Target: fructokinase from Bacteroidota (possibly a single domain): MVNQQMTDELLRVASENPDGFTINVNTFQPVTHGWAVALLETQNCFGREGAMKVIDVALKKTAGIVGGWNNQGDYYFDAVLIVESESEATRLGIENEQIGIYEIHTNRYKDLLT

Starting binder: SKEELKEALEKMLEEAKKLLEKSDKISKEEFLKEFKKILEKNIENLEEFAEDDPLIRILIRVMKPDIDAVEKGSPYALDNLKRVIEATKNLIKQ

Backbone model:
Amino acid sequence: MVNQQMTDELLRVASENPDGFTINVNTFQPVTHGWAVALLETQNCFGREGAMKVIDVALKKTAGIVGGWNNQGDYYFDAVLIVESESEATRLGIENEQIGIYEIHTNRYKDLLT
Amino acid sequence: SKEELKEALEKMLEEAKKLLEKSDKISKEEFLKEFKKILEKNIENLEEFAEDDPLIRILIRVMKPDIDAVEKGSPYALDNLKRVIEATKNLIKQ
């Protein structure tokens, strides 16, 4: 269930992490390992309304895992799958039409077109 | 067909490379105008392939926000052009 307190806390996390984050909204603890793959359903989600939608999707489909990221000055939210295998993350990234996927513990970005 | 897609990608790549080569010799206004034309023309040309090719759908998703950025005079337009060139080269190779 998405509420104002959860949304407010996610927005606070975003303000504190201008470069991005990956967090579990059930605990507000960072996710520290694995490949993060954003879902197509939450593409172009920003601001308070975007945060609310992303939390709802994440609680239903990604075990509460939410990511934030900055793209050329615009800050977006996504519901994020966490997987261990780069090959599985690549397949899921293409399936979700993602430009890239992110390996959390190494801070490594894999662009799926380049 | 694969041949038709490859031809479309090669045409876009040629246009993008020519713009990159002259980018330091023309005004920012001229650069943005030409980049916008390349984006618009080639999104239209690529849409027929997007239904069957998820990588083309991703390429279009990269190109569409670049139009908005160009219209706003984005300082990232040259970087965006370089990214389009690199992505297109990689798609031609597959």

All structures and binding effects described here are computed predictions, not measurements.

## Variant 1

Q: On binder helix 4, Asn80 hydrogen-bonds to the target's Gln72, and Ala87 rests against its Leu113. What happens to binding with N80D/A87V?

A: Predicted binding decreases, so the starting design remains the baseline. The complex cannot be modelled reliably, leaving the new contacts and the cause unknown.

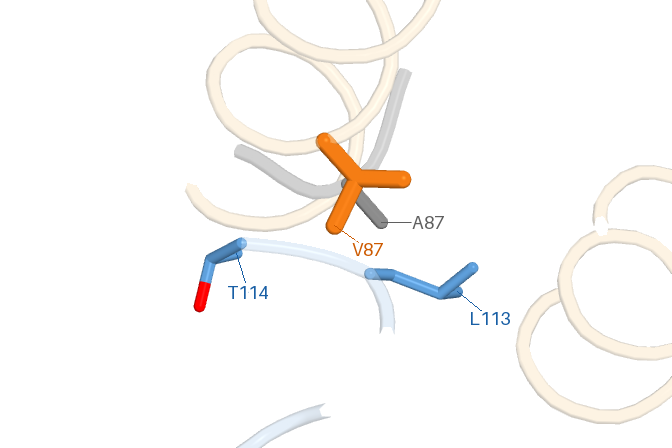
A87V near Leu113 and Thr114, with the old side chain gray, the new one orange and target residues blue. Dashes in these pictures mark polar contacts in a single prediction; some don't hold up in repeat predictions, and the text doesn't count them.

## Variant 2

Q: On binder helix 3, Pro54 touches the target's Ile94, while Arg61 hydrogen-bonds to its Gln43 and salt-bridges to its Glu97. Does P54F/R61S bind more tightly than the baseline?

A: No, predicted binding is far weaker. No dependable placement emerges. Phenylalanine may be too bulky, or serine too short to reach the target.

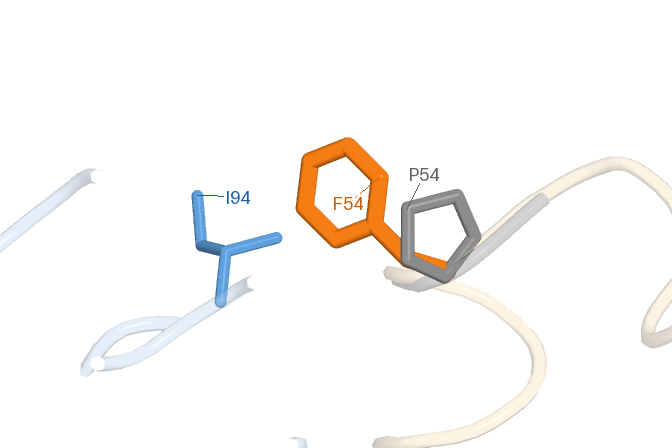
P54F near target Ile94, overlaid on the baseline's pose.

## Variant 3

Q: Binder Ile58 nestles among the target's Glu97, Ile99 and Leu113, and binder Leu91 grazes that same leucine. I58M/L91R: good idea or bad?

A: Bad, by prediction: binding drops. The fit is uncertain, but a flexible methionine or a charged arginine could suit this hydrophobic patch poorly.

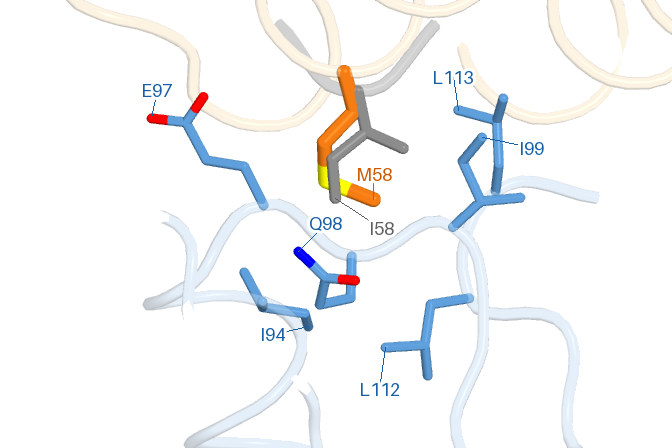
I58M among target residues including Glu97, Ile99 and Leu113.

## Variant 4

Q: The binder's loop residue Tyr76 leans on target Gln72, and its Glu86 on target Thr114. Is Y76H/E86F worth it?

A: Probably not; binding is predicted to fall. With no trustworthy arrangement to inspect, neither substitution can be singled out.

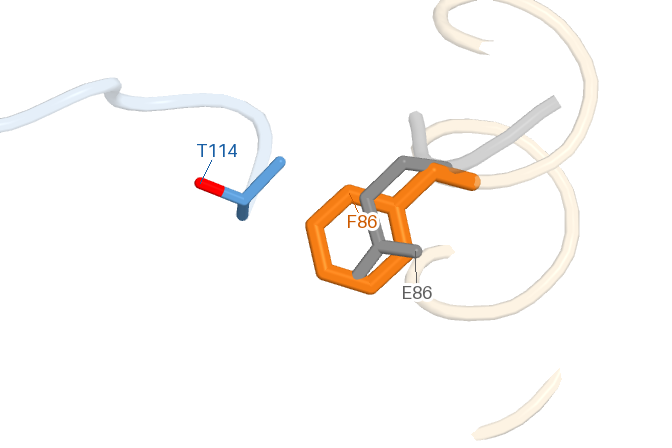
E86F beside target Thr114.

## Variant 5

Q: Binder Arg83 brushes target Thr114, and Ala87, one turn along, meets target Leu113. What does R83H/A87V do to binding?

A: Predicted binding stays put, and so does the baseline. His83 hydrogen-bonds to target Asp111 and Val87 still meets Leu113, but binder Asn90 loses its hydrogen bonds to the backbone of Leu113 and Thr114. Gain and loss may cancel. Valine's acceptance here casts suspicion on N80D in variant 1.

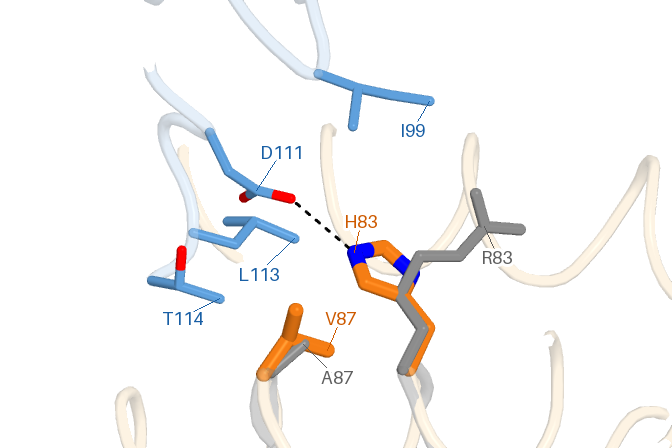
R83H/A87V with target Asp111, Leu113 and Thr114.

## Variant 6

Q: Binder Arg61 engages the target's Gln43 and Glu97, and its neighbor Val62 lies against target Ile99. Does R61H/V62E tighten binding?

A: No, computed binding is essentially unchanged, so neither is kept. His61 gives up Gln43 and replaces the salt bridge to Glu97 with a hydrogen bond. Glu62 still contacts Ile99, perhaps through its carbon stem. The arginine's salt bridge looks replaceable.

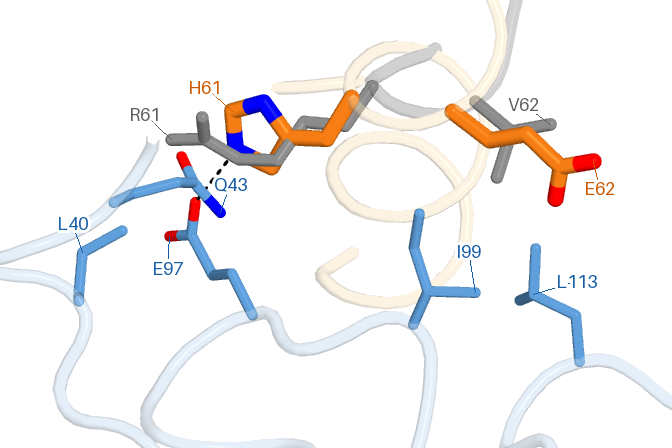
R61H/V62E near target Gln43, Glu97 and Ile99.

## Variant 7

Q: Binder Leu55 and Val62 touch the target's Ile94 and Ile99, respectively. L55E/V62F: good or bad for binding?

A: Bad; predicted binding drops sharply. The binder finds no convincing position. A charge beside Ile94 could be costly, as could a large ring beside Ile99.

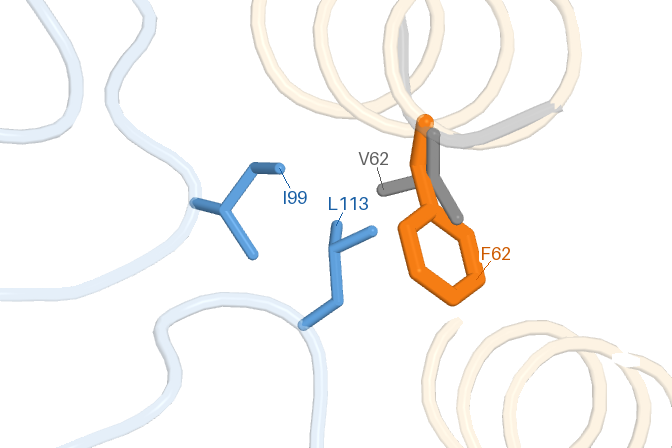
V62F near target Ile99 and Leu113, superposed on the baseline's pose.

## Variant 8

Q: Binder Tyr76 contacts target Gln72, while binder Arg83 only skims target Thr114. Is Y76R/R83K worth making?

A: Not for binding; no change is expected, and the baseline stands. Arg76 makes no lasting contact, Lys83 skims target Ile99 and Thr114, and binder Asn80 loses its hydrogen bond to Gln72. These two contacts with Gln72 appear dispensable here.

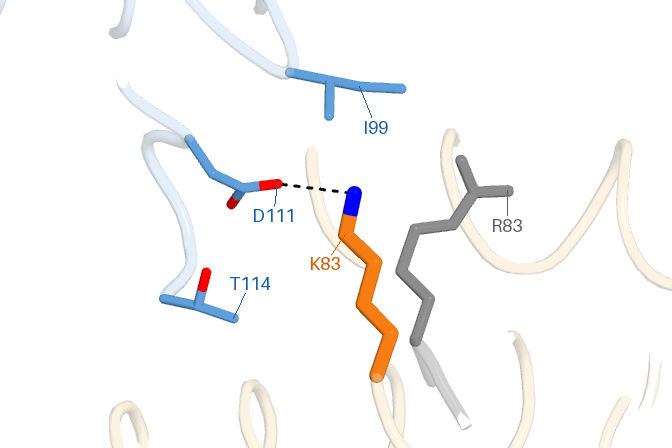
R83K near target Ile99, Asp111 and Thr114.

## Variant 9

Q: Binder Leu55 sits against target Ile94, and binder Arg83 just reaches target Thr114. What happens with L55Y/R83Y?

A: Predicted binding increases greatly, and this becomes the baseline. Tyr55 keeps the Ile94 contact. Tyr83 hydrogen-bonds to target Asp111 and lies across Asp111, Leu113 and Thr114. Tyrosine offers both a polar tip and a broad ring, which may explain why it does more than histidine or lysine did, though L55Y could share the credit.

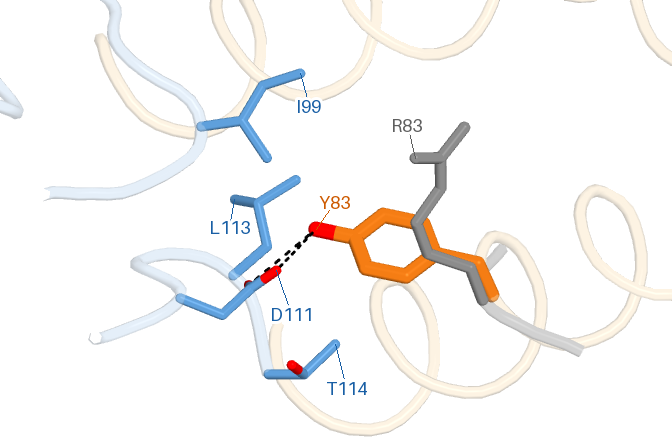
R83Y with target Asp111, Leu113 and Thr114.

## Variant 10

Q: On binder helix 3, Pro54 touches target Ile94, while Pro65 has no regular partner. Does P54V/P65L bind more tightly than the baseline?

A: Yes, predicted binding is tighter, and both substitutions carry forward. Val54 contacts the target's Ile94 and Glu97, and Leu65 grazes its Asn71 and Ile99. Binder Arg61 gains contact with Ile99 but loses its Gln43 hydrogen bond and Glu97 salt bridge, while binder Asn90 releases the Thr114 backbone. Added nonpolar contact may outweigh these losses, and removing prolines may steady the helix.

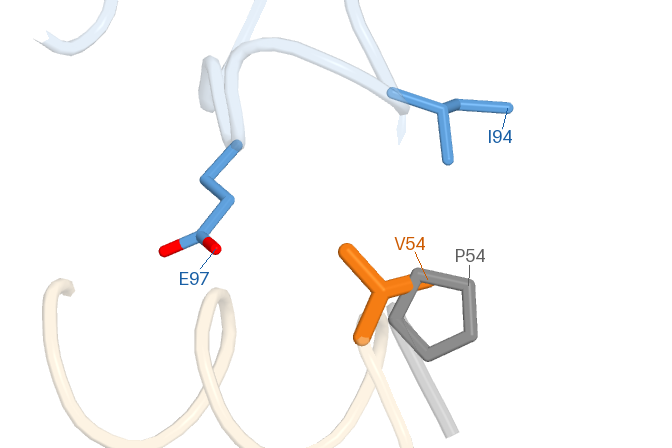
P54V beside target Ile94 and Glu97.

## Variant 11

Q: Binder Leu65 lightly touches the target's Asn71 and Ile99, and binder Ala87 faces its Leu113. Is L65Q/A87Y a good idea?

A: No, predicted binding falls steeply. Gln65 brushes the target's Asn44 and Ile99. Tyr87 spreads over its Ile99, Asp111, Leu113 and Thr114, hydrogen-bonding to Asp111. However, binder Tyr83 loses Leu113 and Thr114, and binder Leu59 loses Leu113. Despite new contacts elsewhere, the ring seems to displace useful neighbors; the more polar Gln65 may also contribute.

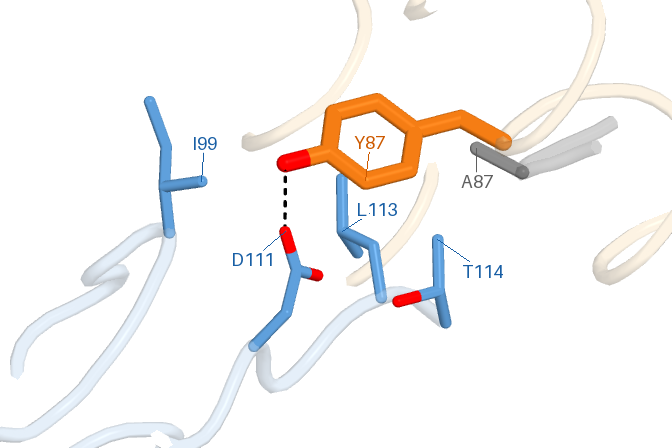
A87Y among target Ile99, Asp111, Leu113 and Thr114.

## Variant 12

Q: Binder Lys64 has no consistent target contact, and binder Ala69 grazes target Gln72. Is K64R/A69G worthwhile?

A: Not for binding, which is expected to hold steady, so the baseline stays. Arg64 still has no partner and Gly69 still grazes Gln72. Neither position seems to carry much load.

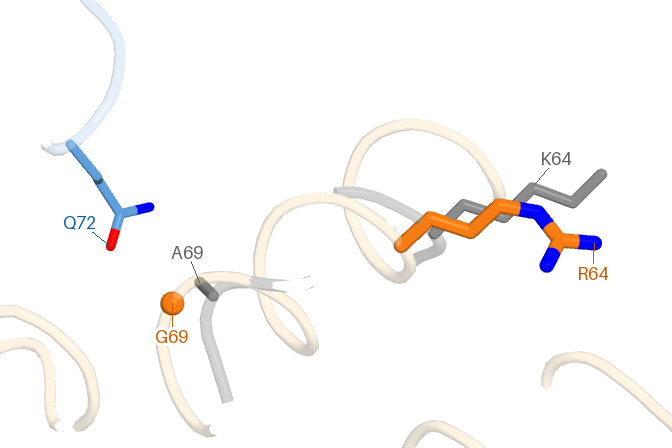
K64R/A69G with target Gln72.

## Variant 13

Q: Binder Ile58 meets the target's Glu97, Ile99 and Leu113. On helix 4, Glu86 touches target Thr114, Ala87 touches Leu113, and Asn90 hydrogen-bonds to Leu113's backbone. What follows from I58Y/E86S/A87L/N90I?

A: Predicted binding decreases sharply, and the modelled complex is unreliable. Larger side chains at 58 and 87 may crowd Leu113, and isoleucine cannot supply asparagine's hydrogen bond, but the four effects cannot be separated.

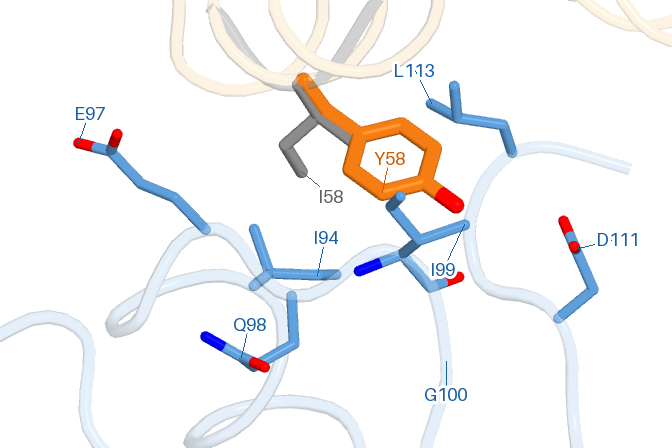
I58Y near target Glu97, Ile99 and Leu113, laid over the baseline's pose.

## Variant 14

Q: Binder Arg57 salt-bridges to target Glu97, while binder Leu59, Asn80 and Glu86 touch the target's Leu113, Gln72 (faintly) and Thr114, respectively. Does R57N/L59M/N80S/E86T bind more tightly?

A: No, it is predicted to bind far more weakly. No credible binding mode appears. Losing the positive charge opposite Glu97 is one plausible cause among several.

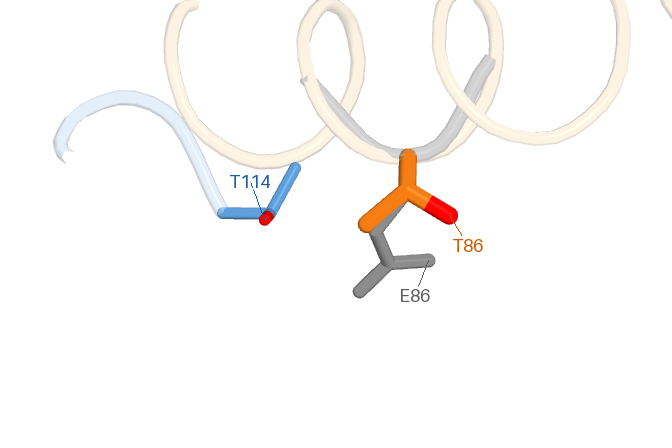
E86T near target Thr114, superposed on the baseline's pose.

## Variant 15

Q: Binder Asp68 lies close to target Asp74. Binder Leu20, Phe35 and Asp79 make no sustained target contact. L20E/F35Y/D68N/D79Q: good idea or bad?

A: Good; predicted affinity rises, giving a new baseline. Asn68 brushes the target's Asp74 and Tyr76, while the other three remain out of contact. Binder Leu65 now settles against target Tyr76, and binder Ala69 against target Gln72. Relieving repulsion between the two aspartates is the likeliest explanation, although D68N is not tested alone.

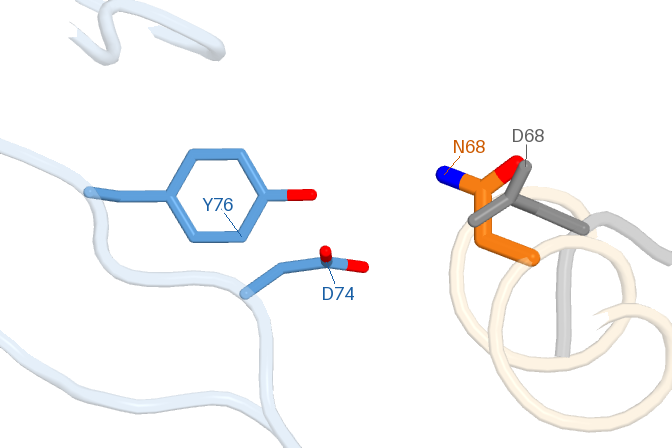
D68N beside target Asp74 and Tyr76.

## Variant 16

Q: Binder Lys72 salt-bridges to target Asp74, and binder Glu86 rests on target Thr114. Is K72Y/E86H worth it?

A: Probably not; a loss of binding is predicted. Tyr72 contacts the target's Gly73 and Asp74 without the charge pairing, and His86 retains Thr114. Binder Tyr55 shifts from target Ile94 to Leu113. The lost salt bridge may matter, consistent with Asp74 disfavoring a nearby acid.

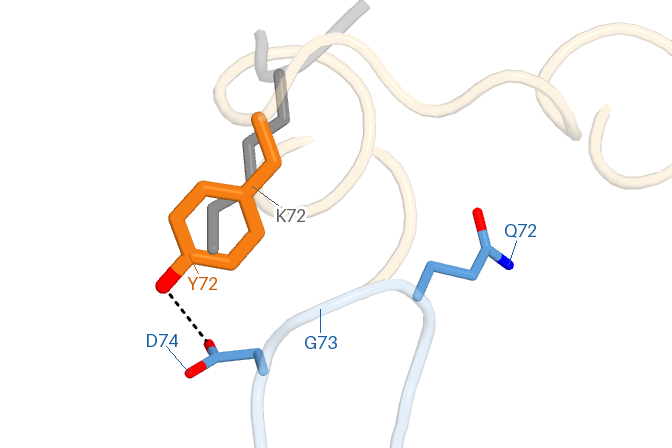
K72Y near target Gln72, Gly73 and Asp74.

## Variant 17

Q: Binder Arg57 pairs with target Glu97, and binder Val62 abuts target Ile99. What happens to binding with R57Y/V62Y?

A: Predicted binding decreases greatly. Both tyrosines keep those partners, but the salt bridge disappears and binder Arg61 loses Ile99. The missing charge, crowding at 62, or both may be responsible, echoing variants 14 and 7.

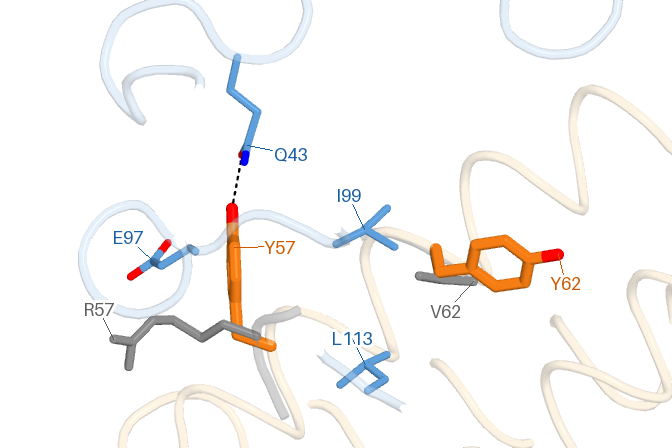
R57Y/V62Y with target Glu97 and Ile99.

## Variant 18

Q: Binder Leu59 contacts target Leu113, and the binder's loop residue Ser74 hydrogen-bonds to target Gln72. Does L59I/S74D improve on the baseline?

A: No, computed binding is weaker. Ile59 still reaches Leu113, but the binder's new Asp74 has no steady partner, and binder Tyr76 also leaves Gln72. The loop may be disturbed, though isoleucine's different branching could also cost something.

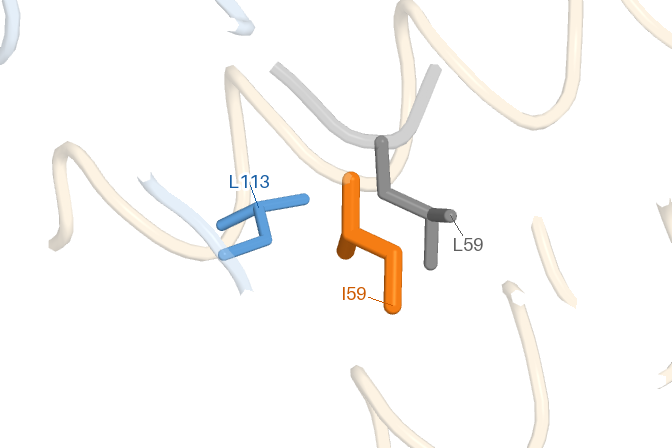
L59I beside target Leu113.

## What the predictions favor

The best design is variant 15, which combines L55Y/R83Y, P54V/P65L and L20E/F35Y/D68N/D79Q. It is predicted to bind far better than the start, with a confidently modelled interface.

Final binder: SKEELKEALEKMLEEAKKLEEKSDKISKEEFLKEYKKILEKNIENLEEFAEDDVYIRILIRVMKLDINAVEKGSPYALQNLKYVIEATKNLIKQ

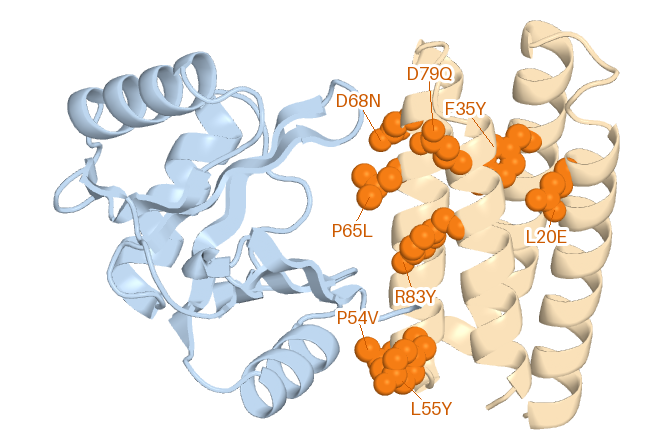
The final complex, with the target pale blue, the binder pale orange and side chains changed from the start as orange spheres.

Because substitutions always come in groups, preferences at single positions are inferences. The predictions favor hydrophobic coverage of the target's Ile94, Ile99 and Leu113 by binder helices 3 and 4. Val54 and Tyr55 cover Ile94, while Ile58, Leu59, Val62 and the small Ala87 fit around Ile99 and Leu113. Binder Leu65 extends this surface to target Tyr76. At binder position 83, tyrosine both covers Leu113 and Thr114 and hydrogen-bonds to target Asp111.

Around that core, the predictions favor positive binder residues facing target acids, with Arg57 at Glu97 and Lys72 at Asp74, plus a neutral side chain at 68. The final binder also retains Ser74 hydrogen-bonded to target Gln72, Asn90 to the Leu113 backbone, and Glu86 against Thr114. Positions 61, 64, 69 and 76 look more forgiving.

The changes to avoid, on these predictions, are aromatic rings at binder positions 54, 58, 62 and 87, acids at 55, 68, 74 and 80, and removal of the positive charges at 57 and 72. Extra contacts appear to help only when they leave the neighboring ones well seated.